# Mutating a nanobody against ClpS

The target is the bacterial ATP-dependent Clp protease adapter protein ClpS: MDRKKTPYMAKPLADDETREKDRLAPLYWVVMHNDPVTTMDFVVNIIMKVFSIDYNDAVDIMYNIHNDGLEYITLMPLERAEMKVEQVHLAARRLNYPLTCTIEPEQA

The starting nanobody, numbered sequentially along its chain, is: EVQVVESGGGLVQPGGSLRLSCAASGFSFSTRRYAVGWYRQAPGNQHERVAIINYFGRTNYPDSVKGRFTISRDNAKNTGYLQMNSLKSEDTAVYYCATIEFSARSGRSYYWGQGTQVTVSS

Folding the sequences together gives this model.
Amino acid sequence: MDRKKTPYMAKPLADDETREKDRLAPLYWVVMHNDPVTTMDFVVNIIMKVFSIDYNDAVDIMYNIHNDGLEYITLMPLERAEMKVEQVHLAARRLNYPLTCTIEPEQA
Amino acid sequence: EVQVVESGGGLVQPGGSLRLSCAASGFSFSTRRYAVGWYRQAPGNQHERVAIINYFGRTNYPDSVKGRFTISRDNAKNTGYLQMNSLKSEDTAVYYCATIEFSARSGRSYYWGQGTQVTVSS
Repeated sequence: MDRKKTPYMAKPLADDETREKDRLAPLYWVVMHNDPVTTMDFVVNIIMKVFSIDYNDAVDIMYNIHNDGLEYITLMPLERAEMKVEQVHLAARRLNYPLTCTIEPEQA
Repeated sequence: EVQVVESGGGLVQPGGSLRLSCAASGFSFSTRRYAVGWYRQAPGNQHERVAIINYFGRTNYPDSVKGRFTISRDNAKNTGYLQMNSLKSEDTAVYYCATIEFSARSGRSYYWGQGTQVTVSS
């Protein structure tokens, strides 16, 4: 009977570190809220301009905001979400519109 | 009642490809306002998002799969898909589909499938 070799177990590669890093990069929903003042045309245009969403989808989102009180626009990293929200608020406030976005964790 | 069923998992060699399907059903689940997400969990690890597509088609991927995985959806069939190319051993996990219904009153509702095993091994 041949001499039995003990299997040599190599230490795993750093795959877990890569997966952990990916799981630690959380994303956030940008949420746009209805109000009684901001015009529908402004909402459509701001969705298109700030979030790079085409006209037909922006119109659908605007109607969802109007009918349901809010809509989830898109998912992005926190710093980008904060930047986009600030862009919306600055543009709205220049016209005295109270249009408001909020930011929520991907899984709340 | 909403149900989510994954399919398309299996055993594949490194560098291979698989296509996962996520069939959502439920007689009242016909809204256009849902997202489809694919998540994975290997033993001893937390859930990891690998793809999400919202109801109007915008996608997001983590760097670990970007360029290799593609999420898509067929709204007429109430079905989401995950095309996985250039598979690596570290992609071995149970893959879960979630459909995410958005509601002003309740926020977000996640409907999870049972999971499908993907094993990448030589």

All structures and binding effects described here are computed predictions, not measurements.

## Variant 1: I52H

The mutation I52H falls in CDR2 of the starting nanobody, which has no reliable pose on ClpS and hence no assignable contacts. Compared with this parent, I52H is predicted to reduce affinity. The variant's pose is also uncertain, so no structural reason can be given. I52 stays.

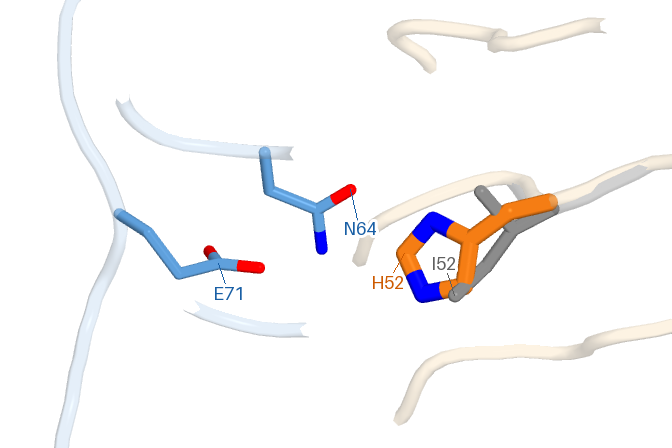
I52H near target N64 and E71, with the parent overlaid on the variant's pose, the old side chain gray, the new one orange and target residues blue. Here and below, any dashes link polar atoms that lie close in one sampled model; only those that persist from model to model count as bonds in the text.

## Variant 2: R33K and G107V

R33K in CDR1 is paired with G107V in CDR3, and neither original residue has known contacts. With this pair, predicted binding goes down. The model again cannot place the binder reliably, leaving the cause open, and both mutations are dropped.

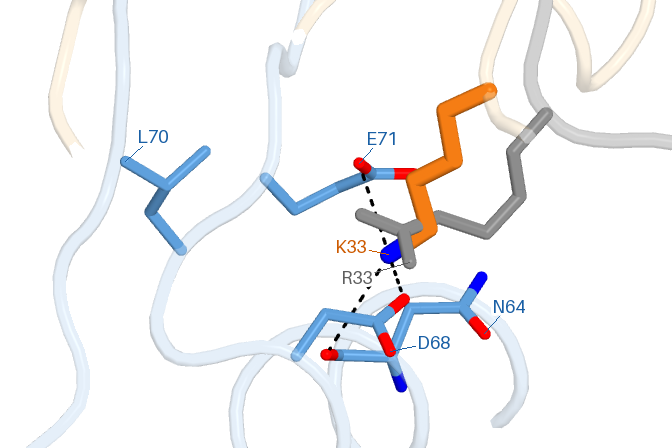
R33K with target N64, D68, L70 and E71.

## Variant 3: Y55R

Y55R puts a positive charge in place of a CDR2 tyrosine whose partners are unknown. In essence, it leaves predicted binding as it was. The pose remains unresolved, and the starting design is still the parent.

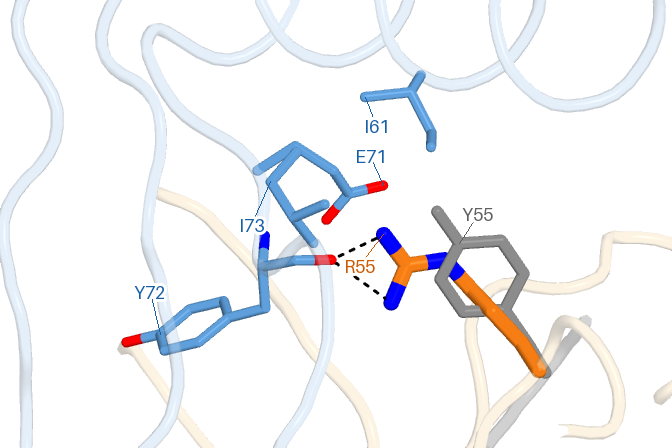
Y55R near target I61, E71, Y72 and I73, with the parent overlaid on the variant's pose.

## Variant 4: N54D and N60H

N54D and N60H replace two CDR2 asparagines, neither with an established contact. If the binder takes on both, its engagement with the target is predicted to be enhanced.

A credible pose now emerges. Binder D54 hydrogen-bonds to target T74, while binder H60 rests against target L27 and L75 and hydrogen-bonds to the L75 backbone. A histidine ring offers both a flat face and polar nitrogens, which plausibly suits leucines beside an accessible backbone. Either mutation could be responsible, and both pass into the new parent.

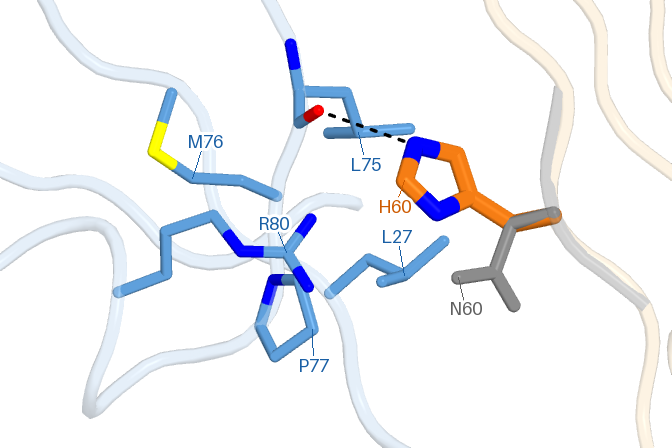
N60H near target L27, L75 and M76, with the parent overlaid on the variant's pose.

## Variant 5: Y55R and F102L

Y55R returns, now with F102L in CDR3. In the parent, Y55 only grazes target D57, and F102 lies against target W29 and Y72. Provided both mutations are present, the binder's hold is expected to tighten.

Binder R55 forms a salt bridge with target E71, and L102 keeps both aromatic partners. The pose shifts, so that binder R33 gains packing with target N64 and a salt bridge to D68, while binder H47 leaves target P12. Better pairing with this acidic patch may explain the gain, though neither mutation can be credited alone. Both are carried forward.

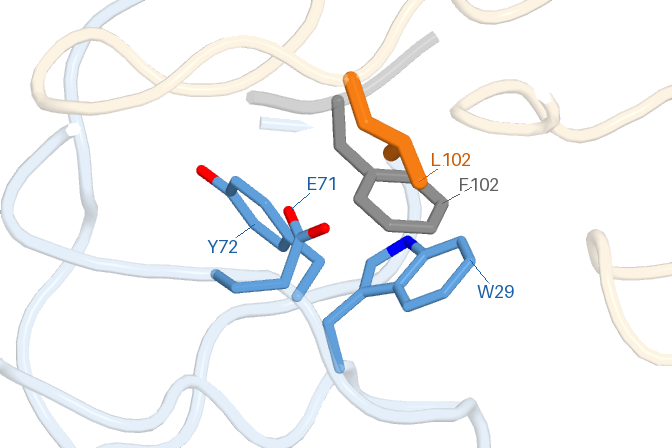
F102L with target W29, E71 and Y72.

## Variant 6: Y110F

Y110F removes the hydroxyl from a CDR3 tyrosine that hydrogen-bonds to the backbone of target E106 and packs against Q107. Engineered into the parent, the mutation tightens modelled binding.

Binder F110 gives up the hydrogen bond but lies against both target residues. The ring may settle better when it has no hydroxyl to position. This variant becomes the parent.

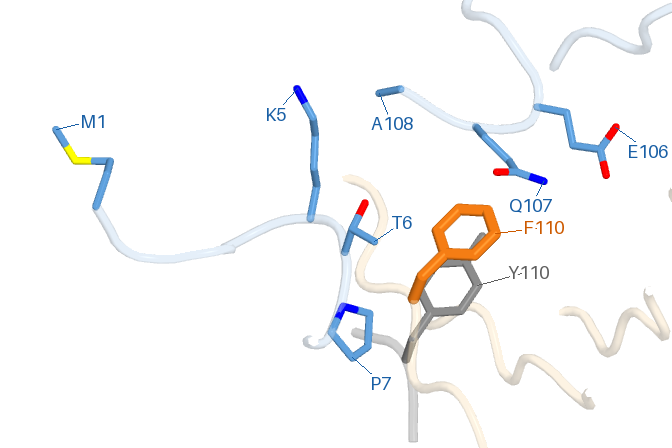
Y110F with nearby target residues, including E106, Q107 and A108.

## Variant 7: S103R

S103R enlarges a CDR3 serine that just brushes target Y72. Relative to the parent, it is predicted to reduce affinity. The arginine finds no lasting partner on ClpS, so the contacts do not explain the loss. S103 is retained.

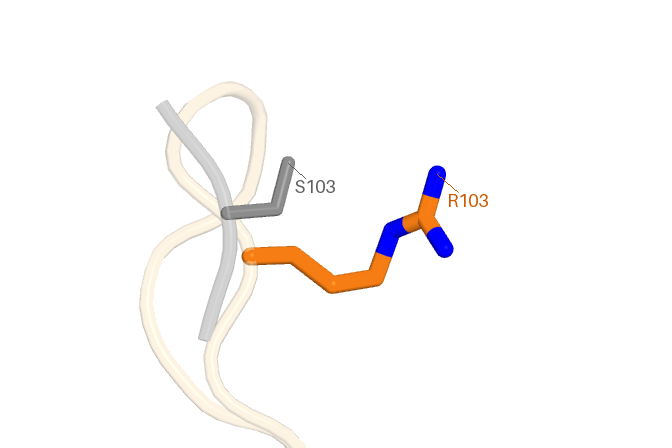
S103R, with no target residue close enough to be drawn.

## Variant 8: R108V

R108V replaces a CDR3 arginine that packs against target W29, Y72 and A108, forms a salt bridge with E104, and hydrogen-bonds to the backbones of P105 and E106. With valine here, predicted binding goes up.

Binder V108 keeps only the packing against target W29 and Y72, so no new contact accounts for the gain. Perhaps the arginine's polar bonds do not repay the cost of ordering and desolvating a long, charged side chain. V108 joins the parent.

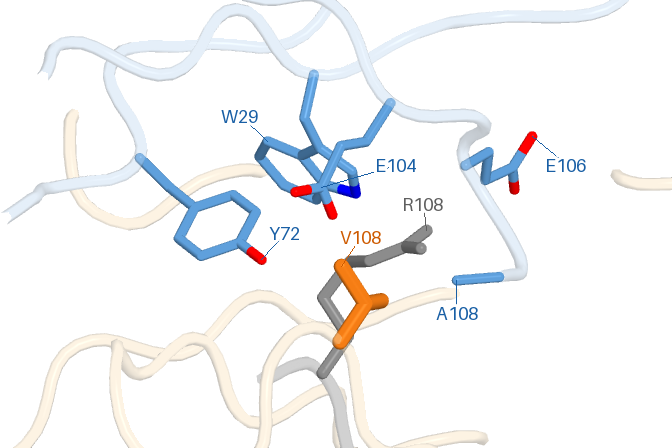
R108V near target W29, Y72, E104 and E106, with the parent overlaid on the variant's pose.

## Variant 9: F56R and L102F

F56R in CDR2 accompanies the reversion L102F. Binder F56 sits against target I53, D57 and I61, and binder L102 against target W29 and Y72. The pair's predicted effect is to reduce binding sharply.

The variant has no dependable pose. A charge beside two target isoleucines may be costly, and the restored ring may fit the shifted interface poorly, but these effects cannot be separated. The parent is unchanged.

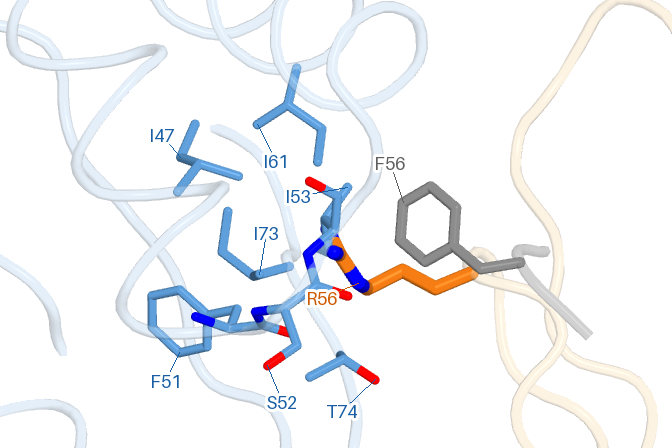
F56R near target I53, I61 and I73, with the variant overlaid on the parent's pose.

## Variant 10: R33L and S103T

R33L is combined with S103T. Binder R33 packs against target N64 and E71 and forms salt bridges with D68 and E71, whereas binder S103 scarcely reaches target Y72. If the binder adopts both mutations, its engagement is expected to be severely impaired.

Neither new residue holds a stable contact, and the pose shifts to bring binder Y34 against target E71 and Y72. Leaving the acidic patch without a polar partner at position 33 is a plausible cause, although S103T may contribute. Neither is kept.

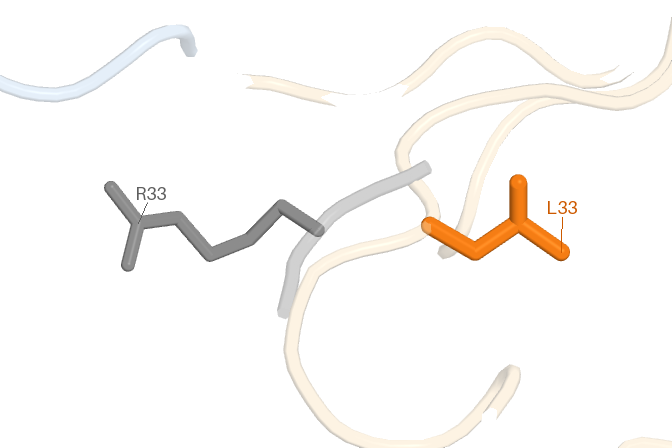
R33L, with the parent overlaid on the variant's pose and no target residue near enough to draw.

## Variant 11: R33N and S109T

R33N changes the same arginine, the partner of target N64, D68 and E71, while S109T alters a CDR3 serine with no persistent target contact. With both present, the binder's hold is predicted to tighten.

Binder N33 hydrogen-bonds to target E71 and the backbone of Y72. The pose shifts, and binder D54 gains packing against target W29. Short, directed hydrogen bonds may serve this site better than long salt bridges. T109 still has no regular partner but could influence the shape of its loop. Both mutations enter the parent.

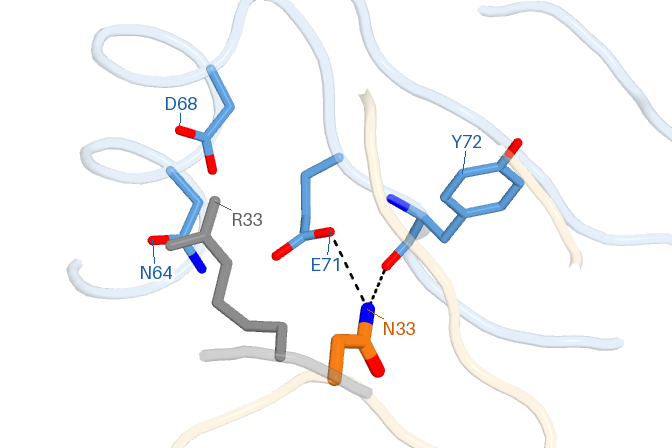
R33N with target N64, D68, E71 and Y72.

## Variant 12: L102D

L102D places a carboxylate where the binder's leucine meets target W29 and Y72. Built into the parent, it greatly loosens predicted binding.

Binder D102 loses that packing and, in a shifted pose, lies near the like charge of target D68. Binder N33 loses its hydrogen bonds and A35 its contact with target W29, while binder Y34 moves onto target W29 and E71. Lost hydrophobic contact and charge repulsion are the likely causes. L102 stays.

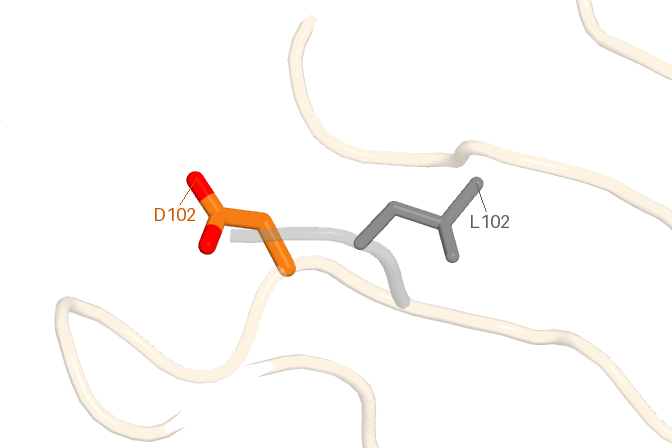
L102D, with the parent overlaid on the variant's pose and no target residue within drawing range.

## Variant 13: I52L and F110H

I52L comes with F110H. Binder I52 touches target L75 and E106, and binder F110 touches target E106 and Q107. Compared with the parent, the pair is predicted to reduce affinity.

L52 keeps the same partners, but H110 contacts only target Q107, and binder D54 parts from target W29. The smaller, more polar ring may cover its site less well, or leucine's different branching may disturb CDR2. Both mutations are discarded.

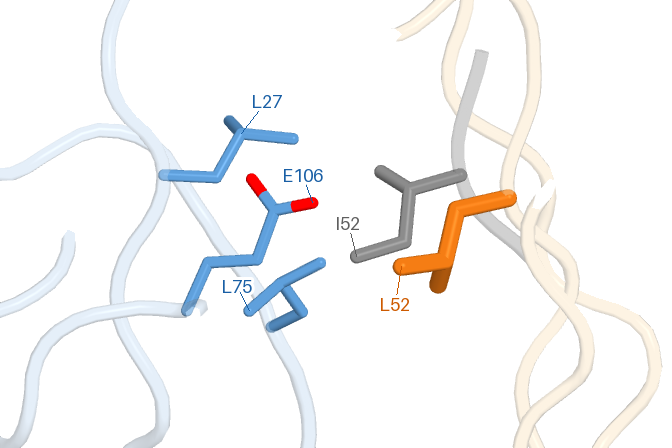
I52L with target L27, L75 and E106.

## Variant 14: F56P and V108T

F56P is paired with V108T. In the current parent, F56 contacts target I53 and D57, and V108 contacts target Y72. With these mutations, computed binding goes down.

P56 reaches only target I53, while T108 still meets target Y72. Binder D54 gains contacts with target T74 and L75, but binder R55 loses its salt bridge and I52 its packing against target E106. Proline may distort CDR2, though a cost from the more polar threonine cannot be excluded. The parent stands.

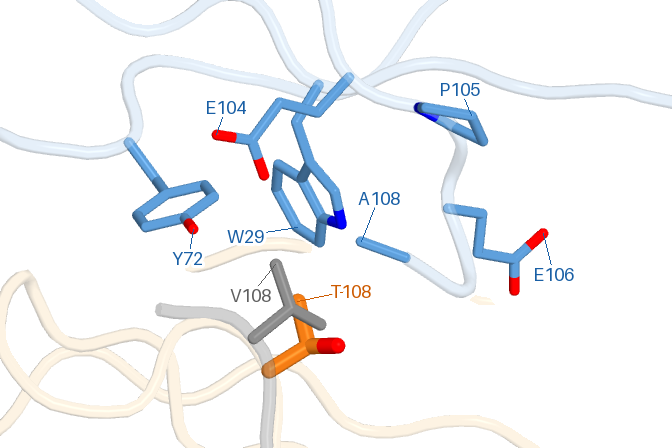
V108T with nearby target residues, including W29, Y72 and E104.

## Variant 15: R55A and G107Y

R55A shortens the binder arginine that pairs with target E71, and G107Y adds a ring to a CDR3 glycine in marginal contact with target Y72. Their net effect is to reduce predicted binding steeply.

No trustworthy pose remains. Alanine cannot form the salt bridge, and tyrosine may crowd or reshape the loop, so either could be responsible. Neither is carried forward.

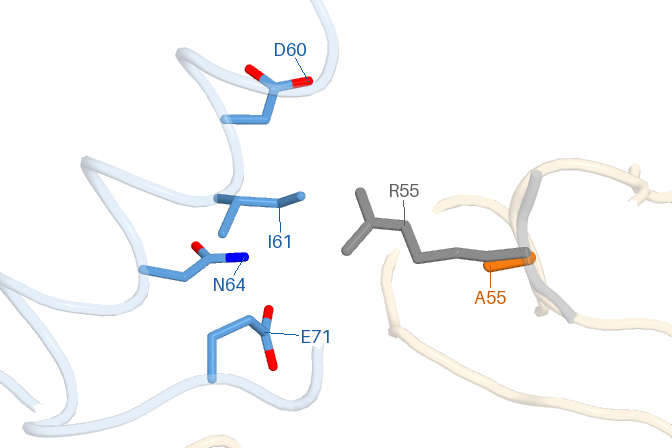
R55A near target D60, I61, N64 and E71, with the variant overlaid on the parent's pose.

## Variant 16: N33I and A35M

N33I and A35M both lie in CDR1, where N33 hydrogen-bonds to target E71 and the Y72 backbone, and A35 abuts target W29. If the binder takes on this pair, its engagement is predicted to be greatly impaired.

The model can no longer place the binder with confidence. Isoleucine lacks asparagine's hydrogen-bonding side chain, and methionine may be too long for the space beside the tryptophan. The parent keeps N33 and A35.

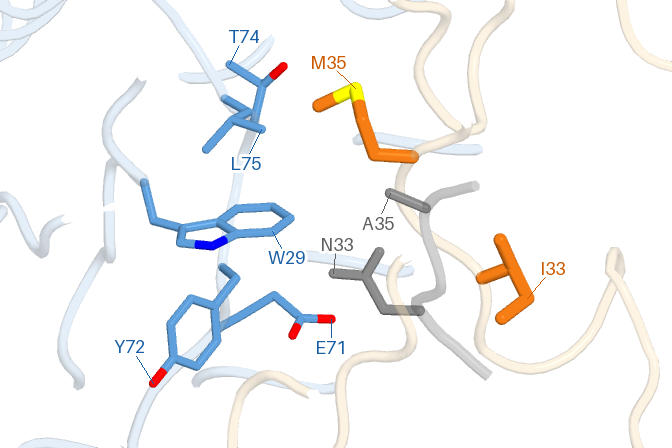
A35M and N33I with target W29, E71, Y72, T74 and L75.

## Variant 17: F56V and L102V

F56V and L102V shrink two hydrophobic binder residues, the first facing target I53 and D57, the second target W29 and Y72. Provided both are present, the binder's modelled grip stays about the same.

Each valine keeps its predecessor's partners. Binder N33 adds packing against target E71, and binder D54 adds contacts with target T74 and the L75 backbone. Smaller nonpolar side chains appear adequate, at least together, but the parent is not replaced.

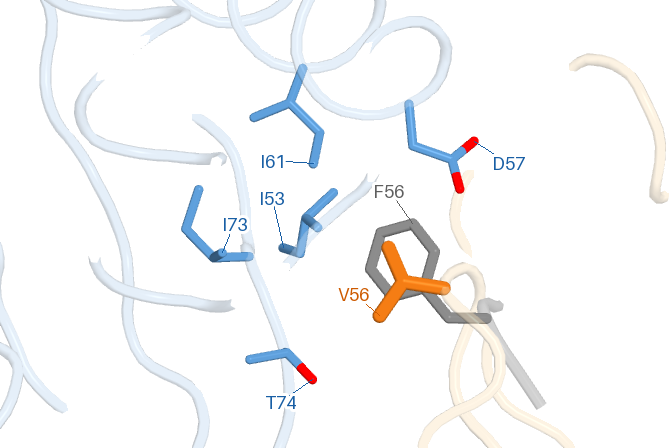
F56V with target I53, D57, I61, I73 and T74.

## Variant 18: F56H

F56H substitutes a polar ring for the binder phenylalanine lying against target I53 and D57. Introduced into the parent, it roughly preserves predicted binding.

H56 still touches target I53 and trades the D57 contact for a hydrogen bond to the backbone of target I73. Binder R55 gains a salt bridge with target D60, while binder I52 leaves target E106. These changes may cancel out, and F56 stays.

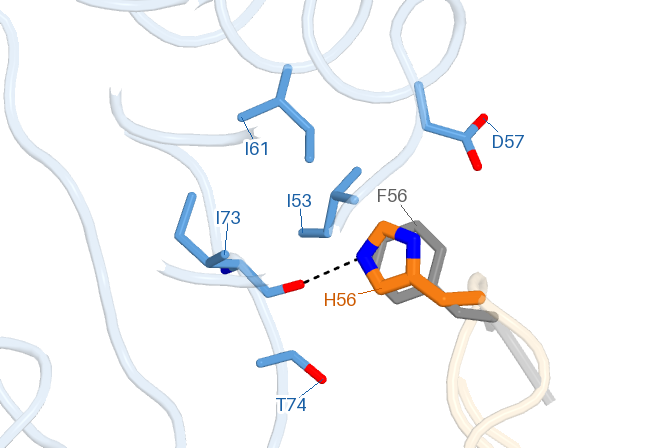
F56H with target I53, D57, I61, I73 and T74.

## The final design and what ClpS favors

The best design is variant 11: EVQVVESGGGLVQPGGSLRLSCAASGFSFSTRNYAVGWYRQAPGNQHERVAIIDRFGRTHYPDSVKGRFTISRDNAKNTGYLQMNSLKSEDTAVYYCATIELSARSGVTFYWGQGTQVTVSS

It carries R33N, N54D, Y55R, N60H, F102L, R108V, S109T and Y110F. Its interface is modelled with confidence, and its predicted binding is far better than that of the starting nanobody.

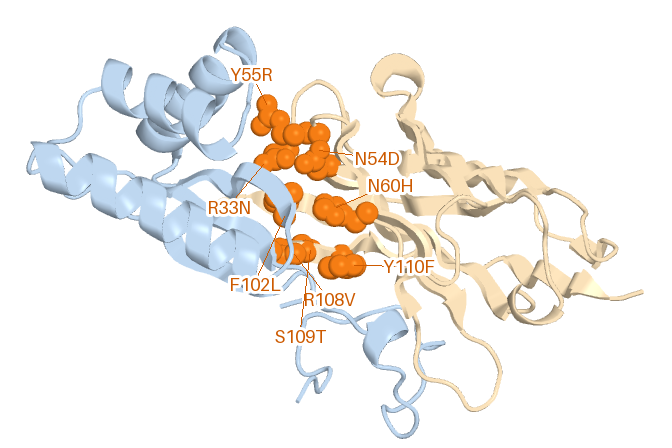
The final complex, with ClpS pale blue, the binder pale orange and side chains that differ from the start shown as orange spheres.

The predictions favor compact nonpolar side chains over target W29 and Y72, supplied by binder A35, L102 and V108. Next to these, target E71 is best served by polar partners, with a hydrogen bond from binder N33 and a salt bridge from R55.

Around target T74 and L75, the favored combination is hydrogen-bonding D54 and H60 with hydrophobic I52. Binder position 56, facing target I53, accepts phenylalanine, histidine or, alongside L102V, valine. At binder position 110, phenylalanine is preferred to tyrosine against target E106 and Q107.

Other contacts remain untested. Framework residues Y39 and R49 bond to target E106, binder R58 bonds to the backbone of target F51 and S52, and binder A104 packs against target D68 and L70.

The predictions argue most directly against aspartate at binder position 102 and arginine at 103. Paired mutations suggest, less certainly, avoiding hydrophobic residues at 33, bulk at 35 or 107, arginine or proline at 56, and removal of R55.